# Nanobody mutations at the surface of an Aquirufa DUF2007 protein

The target is a DUF2007 domain-containing protein from Aquirufa, and the sequence used here may represent a single domain of it. The binder is a nanobody (VHH) directed at a mostly helical site that mixes hydrophobic and charged side chains.

Target sequence: MIKDWVLLGTSENGIDLEMQKSMLSESYEIPAIVVNKKISPYNLGVFELYVHQNHIDQAKLAIVETKN

Starting nanobody: ELQLVESGGGLVQAGGSLTVSCAASGRTFGLGSMGWSRQAPGKERELVAGINRGGATEYADTVKGRFTISRDNAKNTLYLQMNSLKPEDTAMYYCAATVRLPGGKYPLYWGQGTQVTVSG

Folding the sequences together gives this model.
Amino acid sequence: MIKDWVLLGTSENGIDLEMQKSMLSESYEIPAIVVNKKISPYNLGVFELYVHQNHIDQAKLAIVETKN
Amino acid sequence: ELQLVESGGGLVQAGGSLTVSCAASGRTFGLGSMGWSRQAPGKERELVAGINRGGATEYADTVKGRFTISRDNAKNTLYLQMNSLKPEDTAMYYCAATVRLPGGKYPLYWGQGTQVTVSG
Repeated sequence: MIKDWVLLGTSENGIDLEMQKSMLSESYEIPAIVVNKKISPYNLGVFELYVHQNHIDQAKLAIVETKN
Repeated sequence: ELQLVESGGGLVQAGGSLTVSCAASGRTFGLGSMGWSRQAPGKERELVAGINRGGATEYADTVKGRFTISRDNAKNTLYLQMNSLKPEDTAMYYCAATVRLPGGKYPLYWGQGTQVTVSG
């Protein structure tokens, strides 16, 4: 756990989270980190997306803004 | 400036229901996604529900199936219907909203909160 950074979401597909990270940084100026938590060699687990706790509510609303 | 005013909080017994409302006024042009965040004493603030202008929603796992967010875009009013309330839902509930501004900025605005207390 990165201190003061909180989990925003998870996905089995790292590309999905990298797209969210790019949207957050480019459209909302919110820095985000994608962390690979998959366990080799079994490829179990997920990717995790983190933002600083100061941005968590804005980041969550930004993700909602992009939903269809 | 955008102003957000919550209302409808109060005391309710466990298992009960309550609706809180948020009226947006002032600079409402560009009003985007809205949501409800809550904070109990000694706990981190938690966004429990969000909704965009098109009506798409997202919920925290802790409230899924019990809370329903909705909005009236003509009145710029946000609602949270809370059913099957538990003592752990006790918190100050804050309305949140984003506004799209020139220059690609999306500031976040907060209301002053309405207290929800679940007893029993």

Residues are numbered sequentially along each chain, without an antibody numbering scheme. The site combines two stretches of the target, E26 to I30 and Q53 to N68. In the starting model, the nanobody's CDR1 meets target L61 and E65, CDR2 meets V64 and K67, and CDR3 reaches S27, Y28, Q58 and L61. Framework residues cover target D57, K60 and L61.

All structures here are computer models, and all effects on binding are predicted from them rather than measured. Each round makes one mutation in the parent, meaning the best design so far, and is judged against that parent.

## CDR2 and the target's C-terminal stretch

Round 1. In terms of predicted binding, G to K at position 50 makes the nanobody far inferior to the parent. This CDR2 glycine only grazes target L61 and V64, and with lysine the complex cannot be modelled reliably. A plausible reading is that a long, charged side chain fits poorly so close to a hydrophobic part of the helix. Glycine stays.

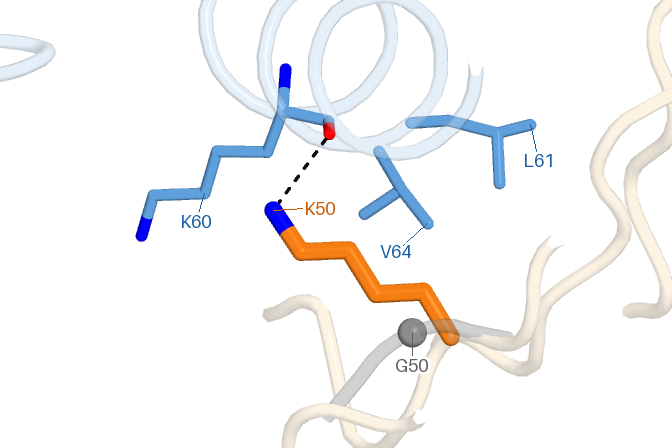
G to K at position 50 near target K60, L61 and V64, with the old side chain in gray, the new one in orange and target residues in blue. Here and below, any dashes link polar atoms that lie close in one sampled model; the description keeps to bonds found in a majority of the models.

Round 2. Introduced into the binder, A to D at position 56 gives a predicted affinity that is compromised. The CDR2 alanine rests against target K67, so an aspartate might seem a natural salt-bridge partner. However, the variant yields no dependable binding geometry, and contacts cannot explain the loss. The parent keeps alanine.

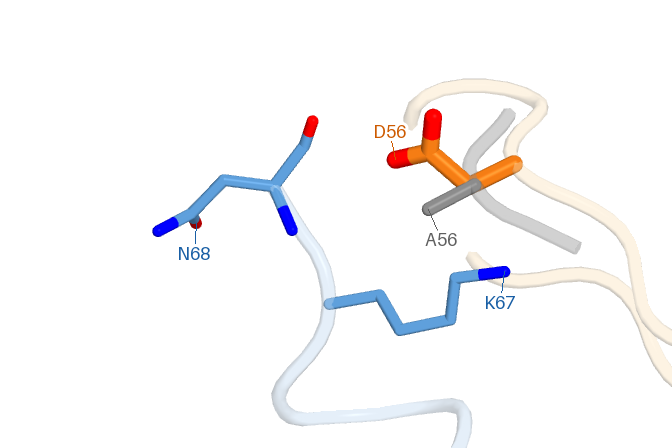
A to D at position 56, with target K67 and N68.

## CDR3 and the patch between the two stretches

Round 3. L to F at position 108 is likely a large improvement. The leucine, in CDR3, contacts only target Q58, whereas phenylalanine also reaches Y28, I30 and L61. The broad ring appears to fill a largely hydrophobic patch that joins the two stretches of the site.

The surroundings adjust too. Hydrogen bonds form from the backbone of binder G104 to target S27, and from binder K105 to the backbone of target E26, while binder W110 shifts from target D57 to Q58. Binder L47 loses touch with target L61, and binder Y106 gives up its backbone hydrogen bond to target Q58. The F108 variant becomes the parent.

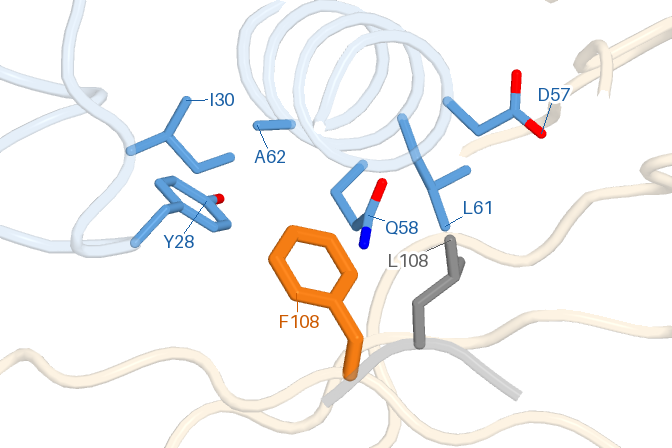
L to F at position 108, with target Y28, I30, D57, Q58, L61 and A62.

Round 4. The F to V mutation at position 108 sharply reduces predicted affinity for the target. Valine still meets target Q58 and L61 but no longer reaches Y28 or I30. Elsewhere, binder W110 regains contact with target D57, and the parent's salt bridge between binder R100 and target E65 disappears. Hydrophobic character alone seems insufficient when the side chain is too short to span the patch, and F108 is retained.

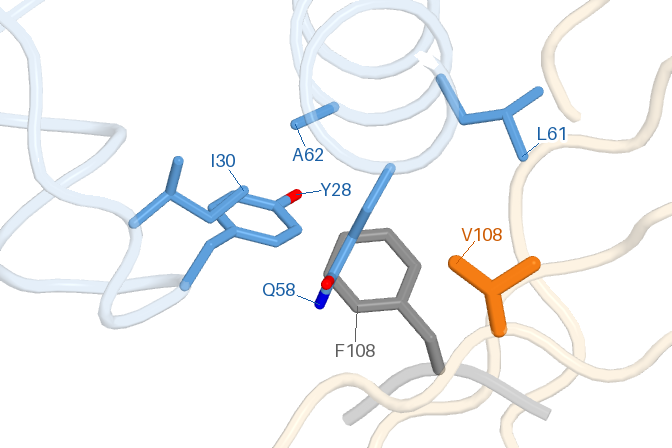
F to V at position 108, with target Y28, I30, Q58, L61 and A62.

Round 5. For binding the target, F to R at position 108 is expected to leave the nanobody much inferior to the parent. Arginine lies against target Y28, I30 and Q58, and it hydrogen-bonds to Q58 and the Y28 backbone. Binder T98 also gains contact with target Y28. However, position 108 no longer touches target L61, and the new hydrogen bonds probably do not repay the cost of placing a charge in this patch. Phenylalanine stays.

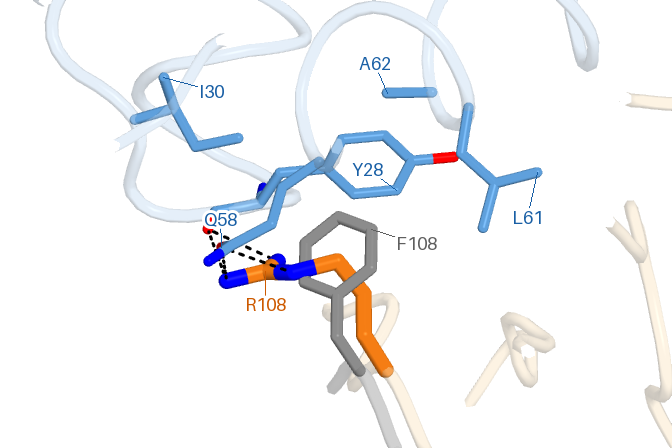
F to R at position 108, with target Y28, I30, Q58, L61 and A62.

## Loop positions facing target K67 and E26

Round 6. Placed in the parent, A to F at position 56 gives a computed affinity that is roughly conserved. Phenylalanine leans on target K67 as alanine does. Binder Y106 gains contact with target E65, but K67 loses its hydrogen bond to the backbone of binder T57 and its salt bridge with binder E58. These changes may offset each other, and the mutation is not carried forward.

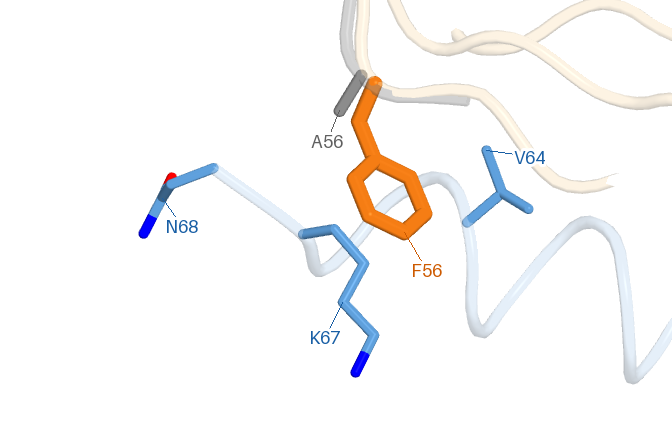
A to F at position 56, with target V64, K67 and N68.

Round 7. K to Y at position 105 is likely a wash. The CDR3 lysine hydrogen-bonds to the backbone of target E26, while tyrosine instead settles against target E29. The salt bridge from binder R100 to target E65 is also lost. The two arrangements seem to be worth about the same, so the parent keeps K105.

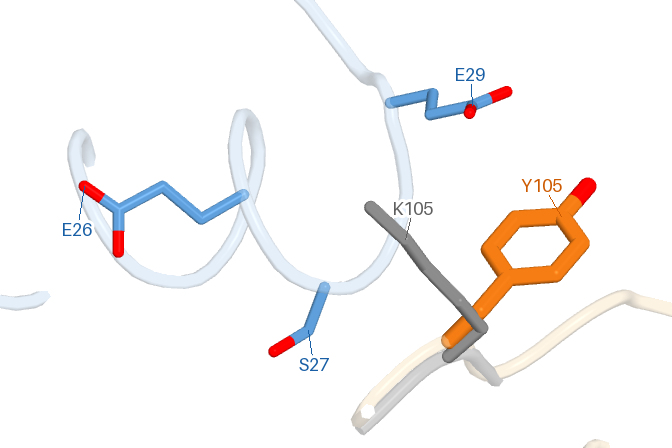
K to Y at position 105, with target E26, S27 and E29.

## CDR1 and CDR2 at the end of the target helix

Round 8. The S to H mutation at position 33 greatly reduces modelled affinity. This CDR1 serine nestles against target L61 and E65, and its hydrogen bonds with E65 involve the backbone and side chain of both residues. With histidine, no trustworthy complex emerges. The ring is probably too bulky for a spot where a small hydroxyl lets the chains approach closely. Serine stays.

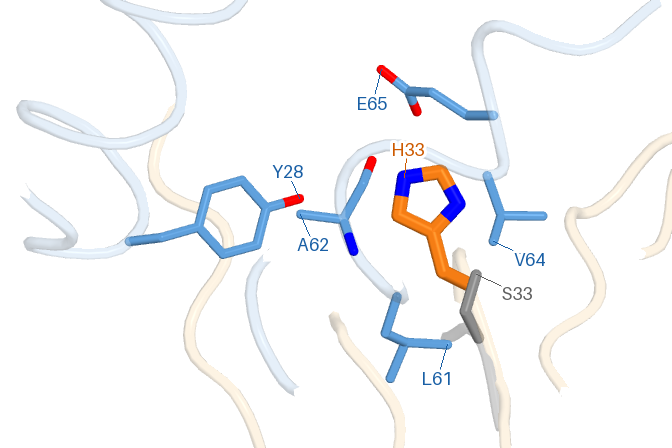
S to H at position 33, with target Y28, L61, A62, V64 and E65.

Round 9. In terms of computed binding, N to R at position 52 makes the design far inferior to the parent. The CDR2 asparagine touches target V64 and hydrogen-bonds to the backbones of V64 and K67, where the helix gives way to a loop. The arginine variant cannot be placed on the target with confidence. Arginine can donate hydrogen bonds too, but it is presumably too long to reproduce the geometry of the short amide. N52 is kept.

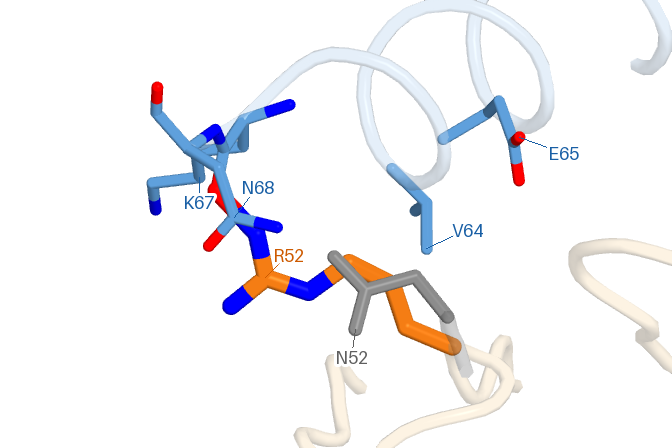
N to R at position 52, with target V64, E65, K67 and N68.

Round 10. Introduced into the nanobody, A to S at position 56 leaves predicted affinity essentially conserved. Serine keeps alanine's contact with target K67, and its hydroxyl finds no hydrogen-bond partner on the target. That fits a neutral exchange between small residues, and the parent is unchanged.

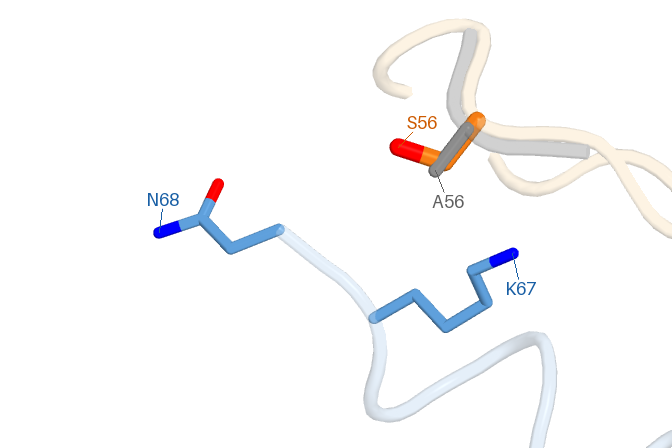
A to S at position 56, with target K67 and N68.

## Contacts around target S27, Y28 and V64

Round 11. Y to F at position 106 likely makes little difference. In this CDR3 position, either ring lies against target S27 and Y28, and the main-chain hydrogen bond with S27 persists. The tyrosine hydroxyl therefore appears dispensable, although removing it brings no gain. Y106 remains in the parent.

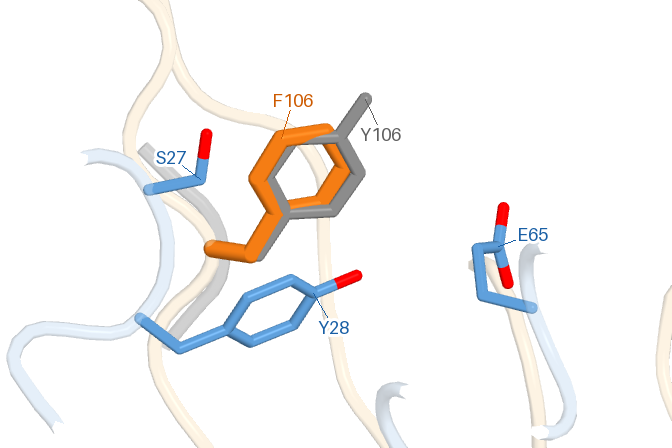
Y to F at position 106, with target S27, Y28 and E65.

Round 12. The Y to P mutation at position 106 is predicted to reduce affinity. Proline still touches target Y28 but loses both the packing and the main-chain hydrogen bond with S27. The hydrogen bonds from binder G104 to target S27 and from binder K105 to target E26 also go, and K105 moves against target E29. Proline has no backbone NH and restricts the chain's shape, which probably disturbs this whole segment of CDR3. The mutation is dropped.

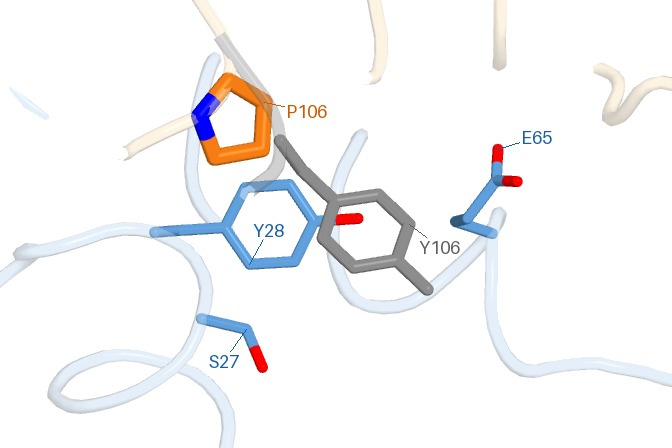
Y to P at position 106, with target S27, Y28 and E65.

Round 13. As far as modelled binding goes, N to Y at position 52 makes the nanobody greatly inferior to the parent. Asparagine bonds to the backbone of target V64 and K67, whereas the tyrosine variant has no reliable bound structure to inspect. Since both arginine and tyrosine fare badly, the position seems to need a compact polar side chain. Asparagine stays.

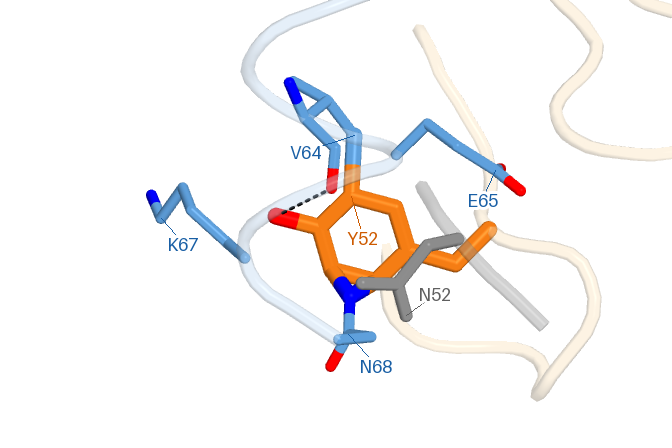
N to Y at position 52, with target V64, E65, K67 and N68.

Round 14. Introduced into the binder, Y to W at position 106 gives a predicted affinity that is improved. Tryptophan preserves the main-chain hydrogen bond with target S27 and the contacts with S27 and Y28, and it extends to E65. Binder T98 also comes against target Y28. The extra packing apparently outweighs the loss of the salt bridge from binder R100 to target E65 and of the hydrogen bond from binder G104 to target S27. The new parent carries W106 and F108.

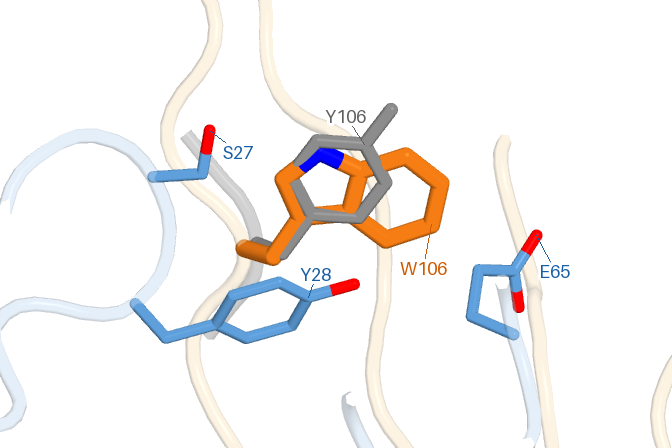
Y to W at position 106, with target S27, Y28 and E65.

## The surface around target L61 and Y28

Round 15. A to M at position 96 is likely an improvement. The alanine, at the base of CDR3, scarcely reaches target L61. Methionine stretches along target D57, Q58 and L61, and binder R45 forms a salt bridge with D57 that is present in the starting model but missing in the parent. The flexible, nonpolar side chain seems to fill space that alanine leaves empty. M96 joins W106 and F108 in the parent.

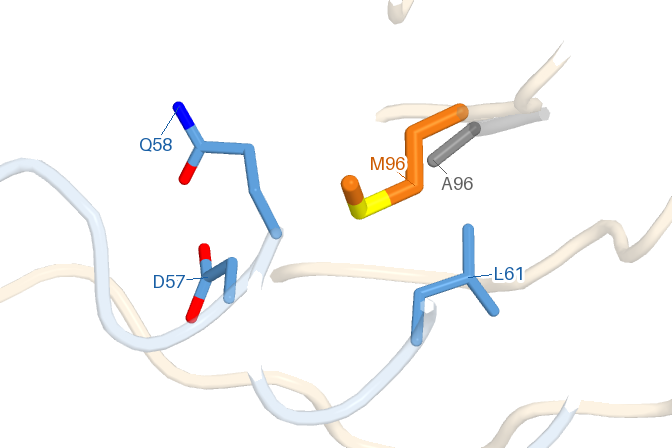
A to M at position 96, with target D57, Q58 and L61.

Round 16. The W to Y mutation at position 106 reduces computed affinity for the target. With M96 present, tyrosine has the same partners as tryptophan, namely target S27, Y28 and E65, and keeps the main-chain hydrogen bond. Only the contact between binder T98 and target Y28 is lost. Simply reaching E65 thus cannot explain tryptophan's advantage, which may come from its larger surface or from tighter packing around Y28. W106 stays.

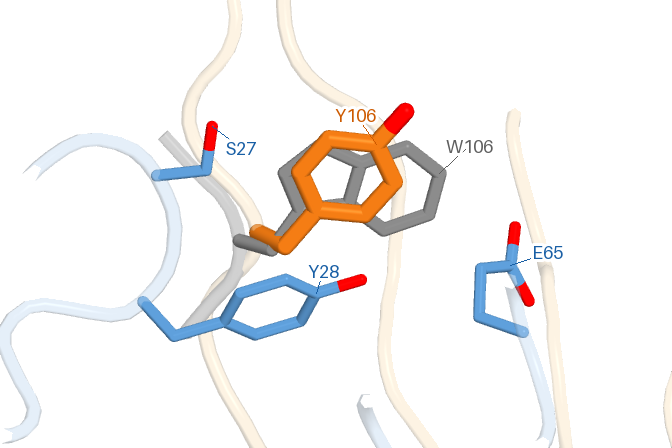
W to Y at position 106, with target S27, Y28 and E65.

Round 17. In terms of binding the target, G to R at position 50 is predicted to make the design far inferior to the parent. Arginine lies across target K60, L61 and V64, whereas glycine makes only glancing contact with L61 and V64. The added contacts do not explain the loss. As with lysine in round 1, crowding is a plausible cause, as is a positive charge beside hydrophobic residues and target K60. Glycine is retained.

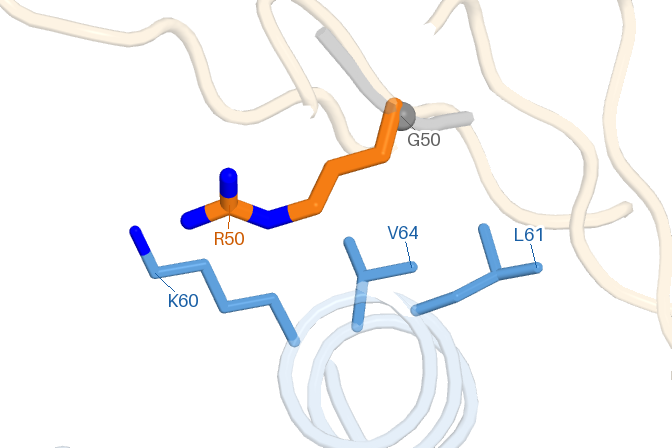
G to R at position 50, with target K60, L61 and V64.

## The whole interface

The best design is the one from round 15, which is predicted to bind far better than the starting nanobody. It carries A to M at position 96, Y to W at position 106 and L to F at position 108, and its interface is modelled with confidence.

Best design: ELQLVESGGGLVQAGGSLTVSCAASGRTFGLGSMGWSRQAPGKERELVAGINRGGATEYADTVKGRFTISRDNAKNTLYLQMNSLKPEDTAMYYCMATVRLPGGKWPFYWGQGTQVTVSG

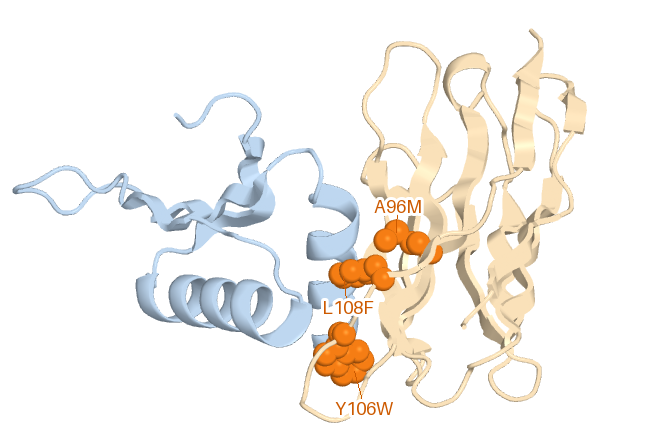
The whole final complex, with the target in pale blue, the binder in pale orange and the side chains that differ from the start as orange spheres.

The predictions favor large, mostly nonpolar CDR3 side chains over the surface around target Y28, I30, Q58 and L61. Phenylalanine at binder position 108 brings the largest gain and is far preferable to leucine, valine or arginine. Position 96 does better with methionine than with alanine. Position 106 favors an aromatic ring, tryptophan above the others tried, on a backbone free to hydrogen-bond with target S27.

Near the end of the target helix, the predictions favor small binder residues: G50 where room appears limited, S33 for hydrogen bonds with target E65, and N52 for the backbone of target V64 and K67. Binder S37 and R45 pair with target D57, and binder E58 with target K67, although no round tests these positions. Binder position 56 tolerates serine or phenylalanine, and position 105 tolerates tyrosine, without benefit.

The binder changes to avoid, according to these models, are bulkier side chains at positions 33 and 52, long positive ones at 50, aspartate at 56, proline at 106, and a short or positively charged residue at 108.